A minibinder against a Sel1 repeat protein

The binder covers a surface of helices and loops on a Sel1 repeat family protein from Spirochaetota. Tryptophan and leucine side chains lie there among many lysines and several glutamates, offering both nonpolar and charged partners.

Target sequence: MDKRVILFFLIPMFLFGGDLDDRKNSALKEADKYFQKKNWLKLLETAKNLSSWGEKEALKKVLDQAILLVMAKESEAGAYQLSTLYFKNGDLKNSLYWEKTAERIALKKKKNWKKS

Starting binder, 94 residues: SEEEEGRENLKELFEIAKEKGMSKKKFFKHLEKVLEFVDEAKEKSEALKMIRKYFRKKGLSDLGNQLAMIVDSHDDPESFKRAVEMFIEEEEEQ

This is the structural model for those sequences.
């Protein structure tokens, strides 16, 4: 991990020394870990927690990480989950974009699921 | 292996569900329902929609979205079924 990245995460912690800041900062550290491990389930769960806590700036950072994993997997369901999180946080433009992206992925990856 | 990744994903989802108060019995019942949708659907997207719809109606939209993501990560329904079997076997050995 780059030392400059570590410093950026530490500065907000010193400015906001409450239980809510500890929870947020712990979640950001966990998100970096889950992103590096490509653990998209835990990463999106972390985003949901940040959303429920109203941590808009931290949520944006984690959603940007989740986007990379969702697109690398070309996950229709992941795109729908992104759309839902953007909707819950009042970002209707991104919510619509990711809903349409899920539809594009479904059409692009359409294949027979039927057992032979 | 895809099946090993699926088992790990199901284990992580089970851990999340347990943190929210869901019993092992209830979680396994939900997995059985997901397997039914996977068997019924002709296309993966259809299975994903069935899963999201069912769990939304039960007030479990978050769980449904996560289960759909796991199913989506498998190339075919048999790979998902094997992952579920491996997960259940591991949990019953504990």
């Amino acid at each position: 991990m780059d030392k400059r990245v570590i410093l950026f995460f530490l500065i907000p912690m010193f400015l906001f020394g409450g239980d809510l800041d500890d929870r947020k900062n712990s979640a950001l550290k966990e998100a970096d870990k889950y992103f590096q491990k490509k653990n998209w389930l835990k990463l999106l769960e972390t985003a949901k927690n940040l959303s429920s806590w109203g941590e808009k700036e931290a949520l944006k950072k984690v959603l940007d990480q989740a986007i990379l994993l969702v697109m690398a997997k070309e996950s229709e369901a992941g795109a729908y989950q992104l759309s839902t999180l953007y909707f819950k946080n009042g970002d209707l433009k991104n919510s619509l974009y990711w809903e349409k992206t899920a539809e594009r992925i479904a059409l692009k990856k359409k294949k027979n699921w039927k057992k032979s | 292996s895809e099946e090993e990744e699926g088992r790990e994903n199901l284990k992580e989802l089970f851990e999340i569900a347990k943190e929210k108060g869901m019993s092992k019995k209830k979680f396994f019942k939900h997995l059985e329902k997901v397997l039914e949708f996977v068997d019924e659907a002709k296309e993966k997207s259809e299975a994903l929609k069935m899963i999201r719809k069912y769990f939304r109606k039960k007030g479990l939209s978050d769980l449904g979205n996560q289960l759909a993501m796991i199913v989506d990560s498998h190339d075919d329904p048999e790979s998902f079924k094997r992952a579920v079997e491996m997960f259940i076997e591991e949990e019953e050995e504990q």

All structures and binding outcomes here come from computation, not from experiment. Every swap is in the binder, and each trial is made from and compared with the working design, the best so far.

Trial 1. The swaps are p.Glu12Asn/p.Lys44Leu/p.Ser73Ala. In helix 1, Glu12 hydrogen-bonds to target Asn39 and touches target Lys42; Lys44 and Ser73 rest on target Trp113 and Trp40, respectively. The variant underperforms in silico. The packing survives, but the hydrogen bond goes, as do salt bridges elsewhere to target Lys110 and Lys88. These polar losses may explain the decline.

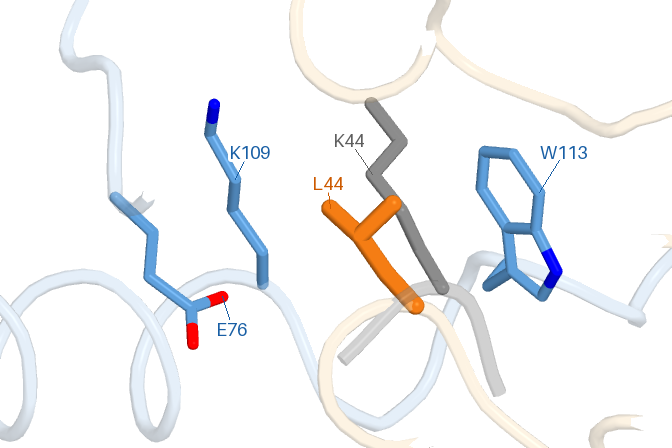
The p.Lys44Leu swap near target Glu76, Lys109 and Trp113, with the old side chain gray, the new one orange and target residues blue. Dashes in these pictures mark polar contacts in a single prediction; the text follows the consensus of the predictions, so the two can differ.

Trial 2. In p.Glu15Lys/p.Ser45Ile/p.Lys81Phe, Glu15 grazes target Lys42, Ser45 in helix 3 hydrogen-bonds to target Glu76, and Lys81 has no lasting contact. This set comes out far behind in the prediction. Ile45 lies against target Glu76 and Ala106 but has no hydroxyl to offer, and the other new residues make no stable contact. Weakened polar pairing, including lost links to target Asn39 and Lys110, is a possible cause.

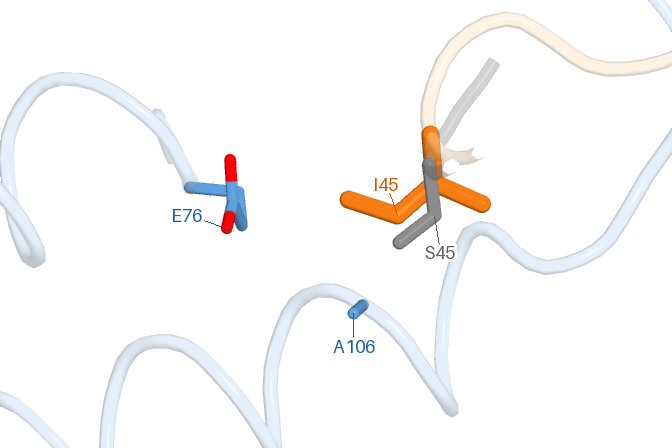
The p.Ser45Ile swap beside target Glu76 and Ala106.

Trial 3. The pair p.Glu12Met/p.Glu43Met replaces the hydrogen-bond partner of target Asn39 and a loop residue salt-bridged to target Lys110. The result is a poorer predicted binder. Both methionines pack against those same neighbours, which probably does not repay the lost polar bonds.

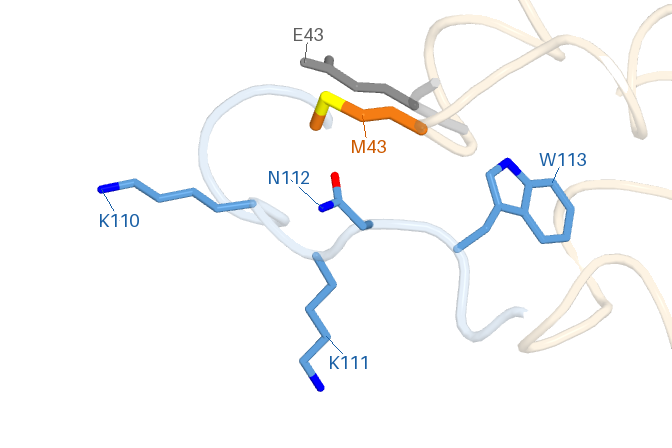
The p.Glu43Met swap with target Lys110, Lys111, Asn112 and Trp113.

Trial 4. Next comes p.Asp72Ser/p.Pro77Phe. Asp72, in helix 4, hydrogen-bonds to target Ser75 and the backbone of target Glu76 and Ala77, while Pro77, in helix 5, leans on target Trp113. The variant underperforms heavily in silico, and no reliable bound arrangement emerges. Serine may be too short and lack the charge to replace the carboxylate, though losing the proline could also matter.

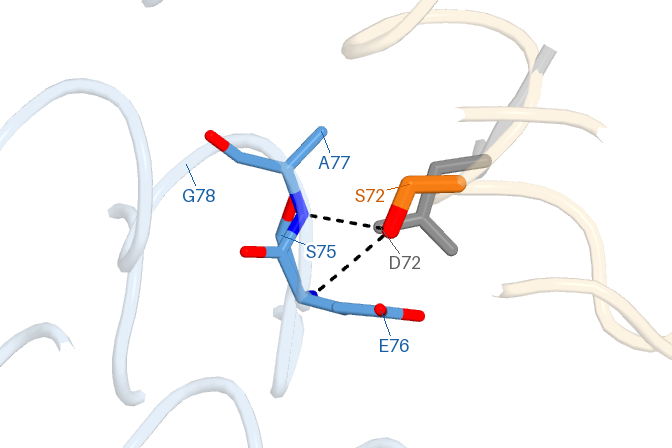
The p.Asp72Ser swap at target Ser75, Glu76, Ala77 and Gly78.

Trial 5. With p.Asp72Trp/p.Asp76Ile, the same aspartate changes along with loop residue Asp76, which only brushes target Trp113. The prediction puts the pair far behind, with the binder's placement uncertain. A bulky indole cannot accept hydrogen bonds from the target backbone as a carboxylate does, which is a plausible reason.

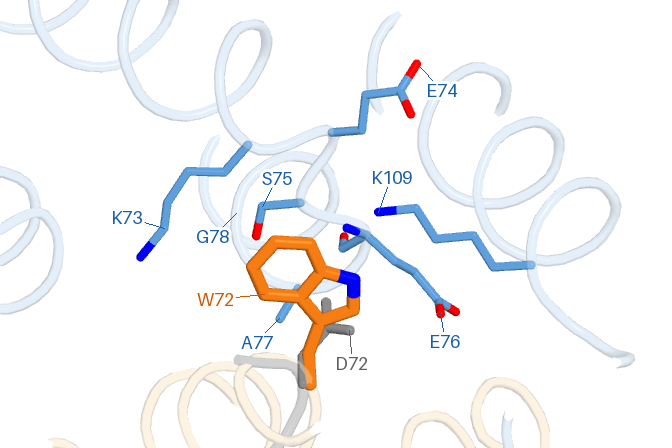
The p.Asp72Trp swap beside target residues Lys73 to Gly78 and Lys109.

Trial 6. The swaps p.Val38Ala/p.Met69Gln alter a helix 2 contact with target Trp113 and a helix 4 methionine nestled among target Trp40, Leu44, Ala77, Gly78 and Gln81. The variant comes out about level in the prediction and is not kept. Gln69 packs less widely but hydrogen-bonds to target Gln81, whose bond to binder Asn65 disappears. Ala38 makes a backbone hydrogen bond with target Trp113. Gains and losses appear to cancel.

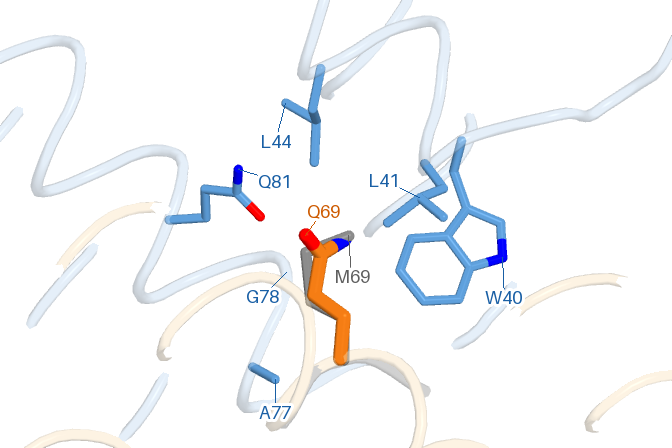
The p.Met69Gln swap among target Trp40, Leu41, Leu44, Ala77, Gly78 and Gln81.

Trial 7. In p.Val38Phe/p.Asp72Val, the old residues are the valine on target Trp113 and the aspartate bonded around target Ser75. This is a much poorer predicted binder, without a trustworthy pose. Every replacement of Asp72 so far has ended this way, suggesting that its hydrogen bonds anchor the complex, although each came with a second swap.

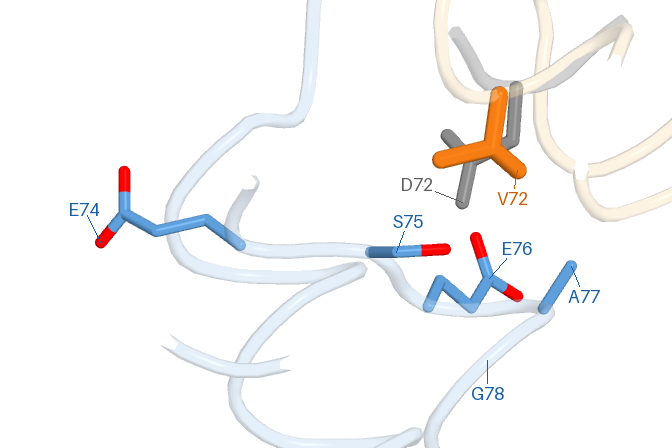
The p.Asp72Val swap, laid onto the earlier design's pose, near target residues Glu74 to Gly78.

Trial 8. The pair p.Asn9Asp/p.Lys81Gln changes a helix 1 residue touching target Leu41 and a helix 5 residue with no persistent contact. It outperforms in silico and becomes the working design. Asp9 still touches target Leu41, and Gln81 stays clear of the target. Binder Glu12 gains a salt bridge to target Lys42, while one to target Lys88 is lost. Both swaps make the binder more negative, which may suit this lysine-rich surface.

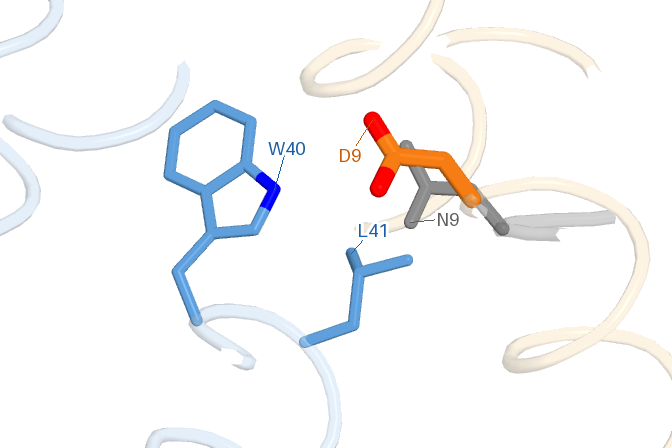
The p.Asn9Asp swap next to target Trp40 and Leu41.

Trial 9. In p.Asp9Thr/p.Ile70Phe/p.Asp75Leu, Asp9 and helix 4 residue Ile70 both meet target Leu41, and loop residue Asp75 skims target Trp113. The trio comes out far behind in the prediction. Thr9 scarcely reaches the leucine, Phe70 loses it, and Leu75 adds nothing evident. Binder Glu12 and Ile16 also lose links to target Lys42, so helix 1 probably sits less snugly.

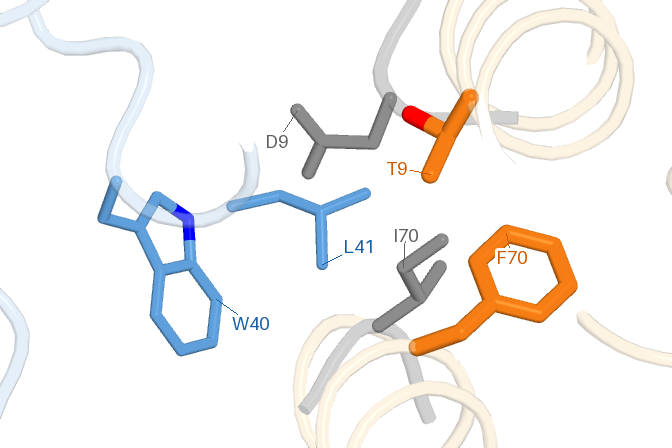
The p.Asp9Thr/p.Ile70Phe swaps near target Trp40 and Leu41.

Trial 10. The swaps are p.Glu19Leu/p.Ala41Ile/p.Asn65Asp. Glu19 lightly touches target Lys42, Ala41 grazes target Trp113 and Lys114, and Asn65 in helix 4 hydrogen-bonds to target Gln81. A poorer predicted binder results. Asp65 nearly loses the glutamine, neither new nonpolar residue finds firm packing, and the salt bridge to target Lys110 goes. The likely problem is contact surrendered without replacement.

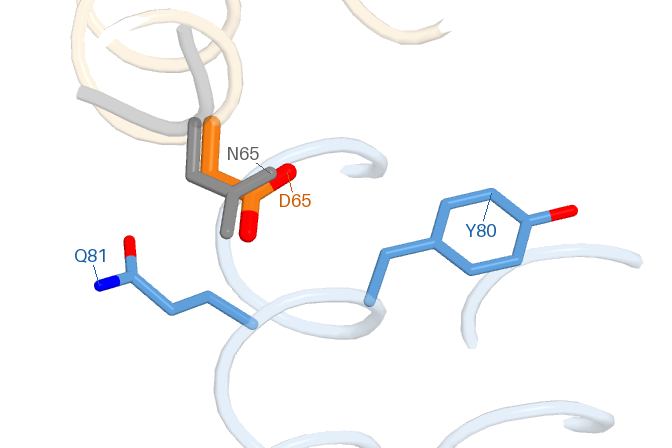
The p.Asn65Asp swap beside target Tyr80 and Gln81.

Trial 11. With p.Leu48Ile/p.Asn65Leu, that asparagine changes together with a helix 3 leucine resting on target Glu76. The variant comes out ahead in the prediction and is carried forward. Ile48 keeps the same partner, Leu65 packs against target Tyr80 and Gln81, and binder Asp62 regains its salt bridge to target Lys88. Nonpolar packing seems able to replace the hydrogen bond, though neither swap is tested alone.

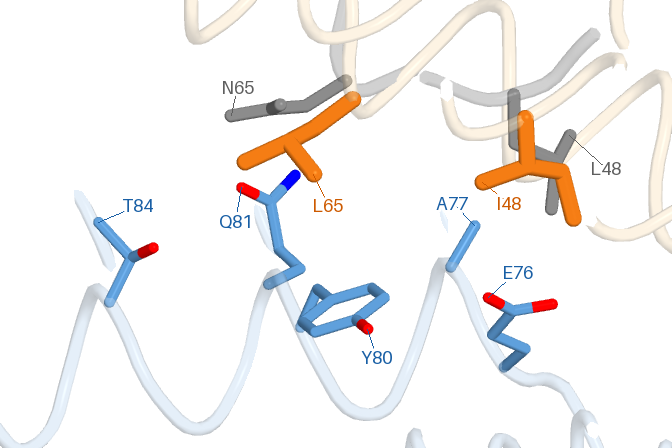
The p.Leu48Ile/p.Asn65Leu swaps with target Glu76, Ala77, Tyr80, Gln81 and Thr84.

Trial 12. The pair p.Ser45Arg/p.Pro77Asp replaces the serine bonded to target Glu76 and the proline on target Trp113. In silico, it underperforms. Asp77 gains a backbone hydrogen bond with target Trp113 and a salt bridge to target Lys114, but Arg45 touches target Ala106 instead of pairing with the glutamate. Binder Ile48 and Asp72 also lose packing on target Glu76 and Ser75, so loosening there may outweigh the gains.

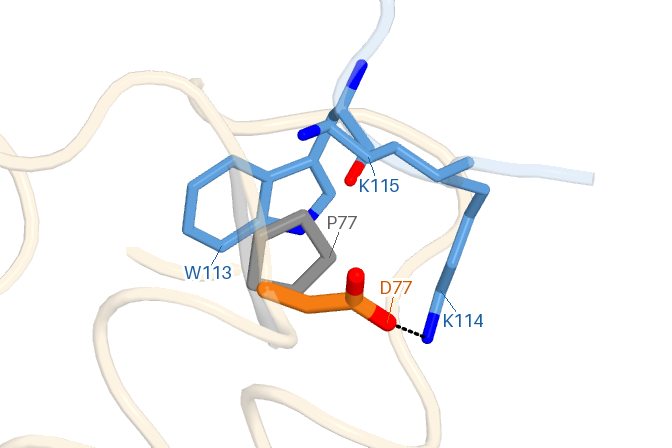
The p.Pro77Asp swap by target Trp113, Lys114 and Lys115.

Trial 13. In p.Asp9Trp/p.Ile16Trp/p.Ser45Trp, Asp9 touches target Leu41, helix 1 residue Ile16 fits against target Leu41, Lys42 and Glu45, and Ser45 bonds to target Glu76. The variant is a far poorer predicted binder, and its position on the target is unresolved. So much added bulk probably crowds the interface.

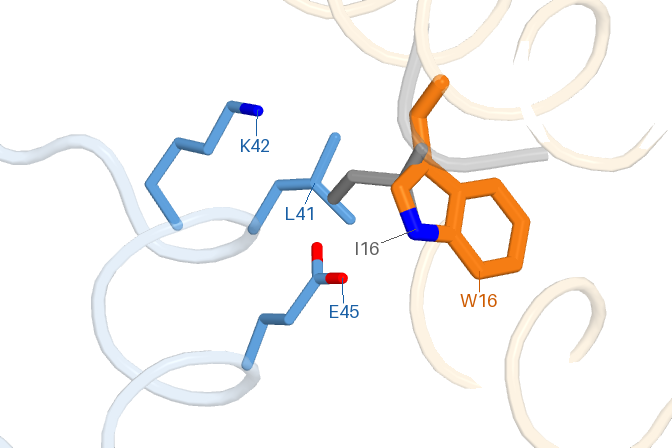
The p.Ile16Trp swap against target Leu41, Lys42 and Glu45.

Trial 14. The swaps are p.Glu12Phe/p.Lys44Leu/p.Ala68Glu. Glu12 is salt-bridged to target Lys42, Lys44 in helix 3 lies on target Trp113 near the like charge of target Lys109, and Ala68 brushes target Ala77. This set outperforms in silico and becomes the working design. Phe12 packs on target Lys38 and Asn39, Leu44 packs on target Lys109 and Trp113, and Glu68 remains marginal. Binder Asp9 moves from target Leu41 to hydrogen-bond with target Trp40, and binder Glu5 pairs with target Lys73, while binder Ser45 loses its hydrogen bond. New packing and relieved repulsion may both help, but Leu44 also appeared in trial 1 and cannot take the credit alone.

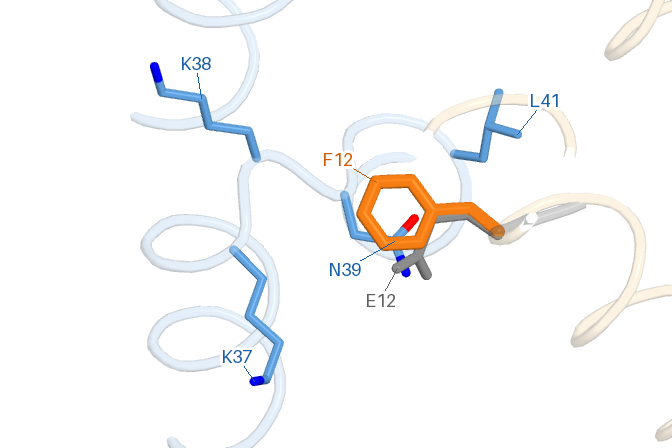
The p.Glu12Phe swap, with the old binder laid onto the new pose, near target Lys37, Lys38, Asn39 and Leu41.

Trial 15. In p.Phe12Asp/p.Leu65Phe/p.Gln66Glu, Phe12 covers target Lys38 and Asn39, Leu65 rests on target Gln81, and Gln66 touches target Leu41 and hydrogen-bonds to target Glu45. The prediction places this variant behind. Phe65 adds contact with target Ala77, but Asp12 keeps only target Asn39, and Glu66 sets a negative charge beside target Glu45. Repulsion and reduced helix 1 packing are likely contributors.

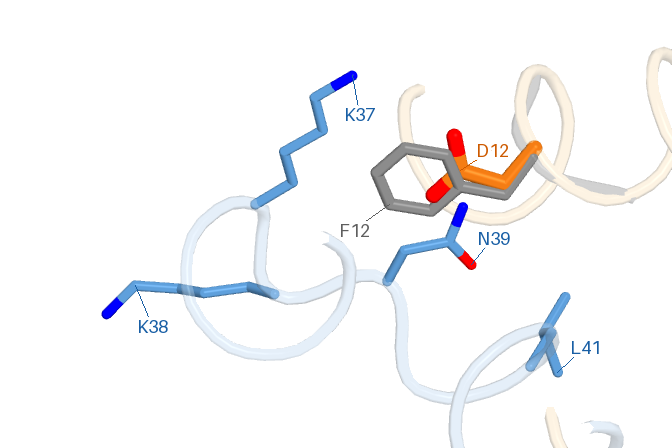
The p.Phe12Asp swap near target Lys37, Lys38, Asn39 and Leu41.

Trial 16. The set p.Phe12Asp/p.Ile16Glu/p.Glu43Asn changes the helix 1 residues that pack along target Lys38 to Glu45, plus a glutamate now only grazing target Lys110 and Trp113. It underperforms badly in silico, giving no dependable pose. Stripping nonpolar surface from helix 1 and bringing an acid near target Glu45 could explain this.

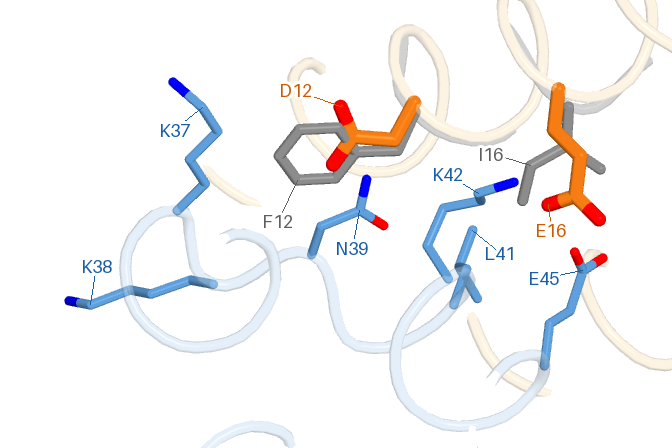
The p.Phe12Asp/p.Ile16Glu swaps, laid onto the earlier design's pose, with target Lys38, Asn39, Leu41, Lys42 and Glu45.

The best design overall comes from trial 14 and carries p.Asn9Asp/p.Glu12Phe/p.Lys44Leu/p.Leu48Ile/p.Asn65Leu/p.Ala68Glu/p.Lys81Gln. It is a far better predicted binder than the start, with a confidently modelled interface.

Final binder: SEEEEGREDLKFLFEIAKEKGMSKKKFFKHLEKVLEFVDEAKELSEAIKMIRKYFRKKGLSDLGLQLEMIVDSHDDPESFQRAVEMFIEEEEEQ

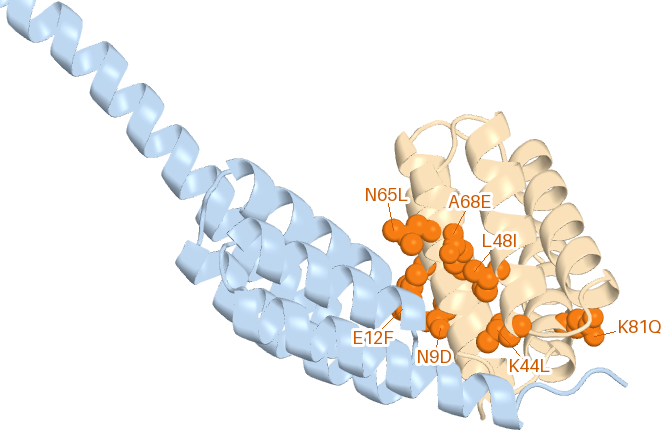
The whole final complex, with the target pale blue, the binder pale orange and side chains that differ from the start as orange spheres.

The predictions favor a binder that keeps Asp72 hydrogen-bonded to target Ser75 and the nearby backbone, with nonpolar packing on either side. Binder Phe12, Leu13 and Ile16 cover target Lys38 to Glu45; Met69 meets target Trp40, Leu41 and Leu44, though glutamine there is tolerated; and Leu65 rests on target Gln81. Binder Val38, Leu44, Val71 and Pro77 surround target Trp113.

Charge is favored where it has a partner: binder Glu5 and Asp9 with target Lys73, Glu19 with target Lys42, Asp75 with target Lys109, and Lys20 with target Glu45. Since swaps always came in groups, the cautions are inferences. The predictions disfavor replacing Asp72, enlarging Ser45, adding bulky aromatics at binder positions 9, 16 or 70, and placing acids at positions 16 or 66, beside target Glu45.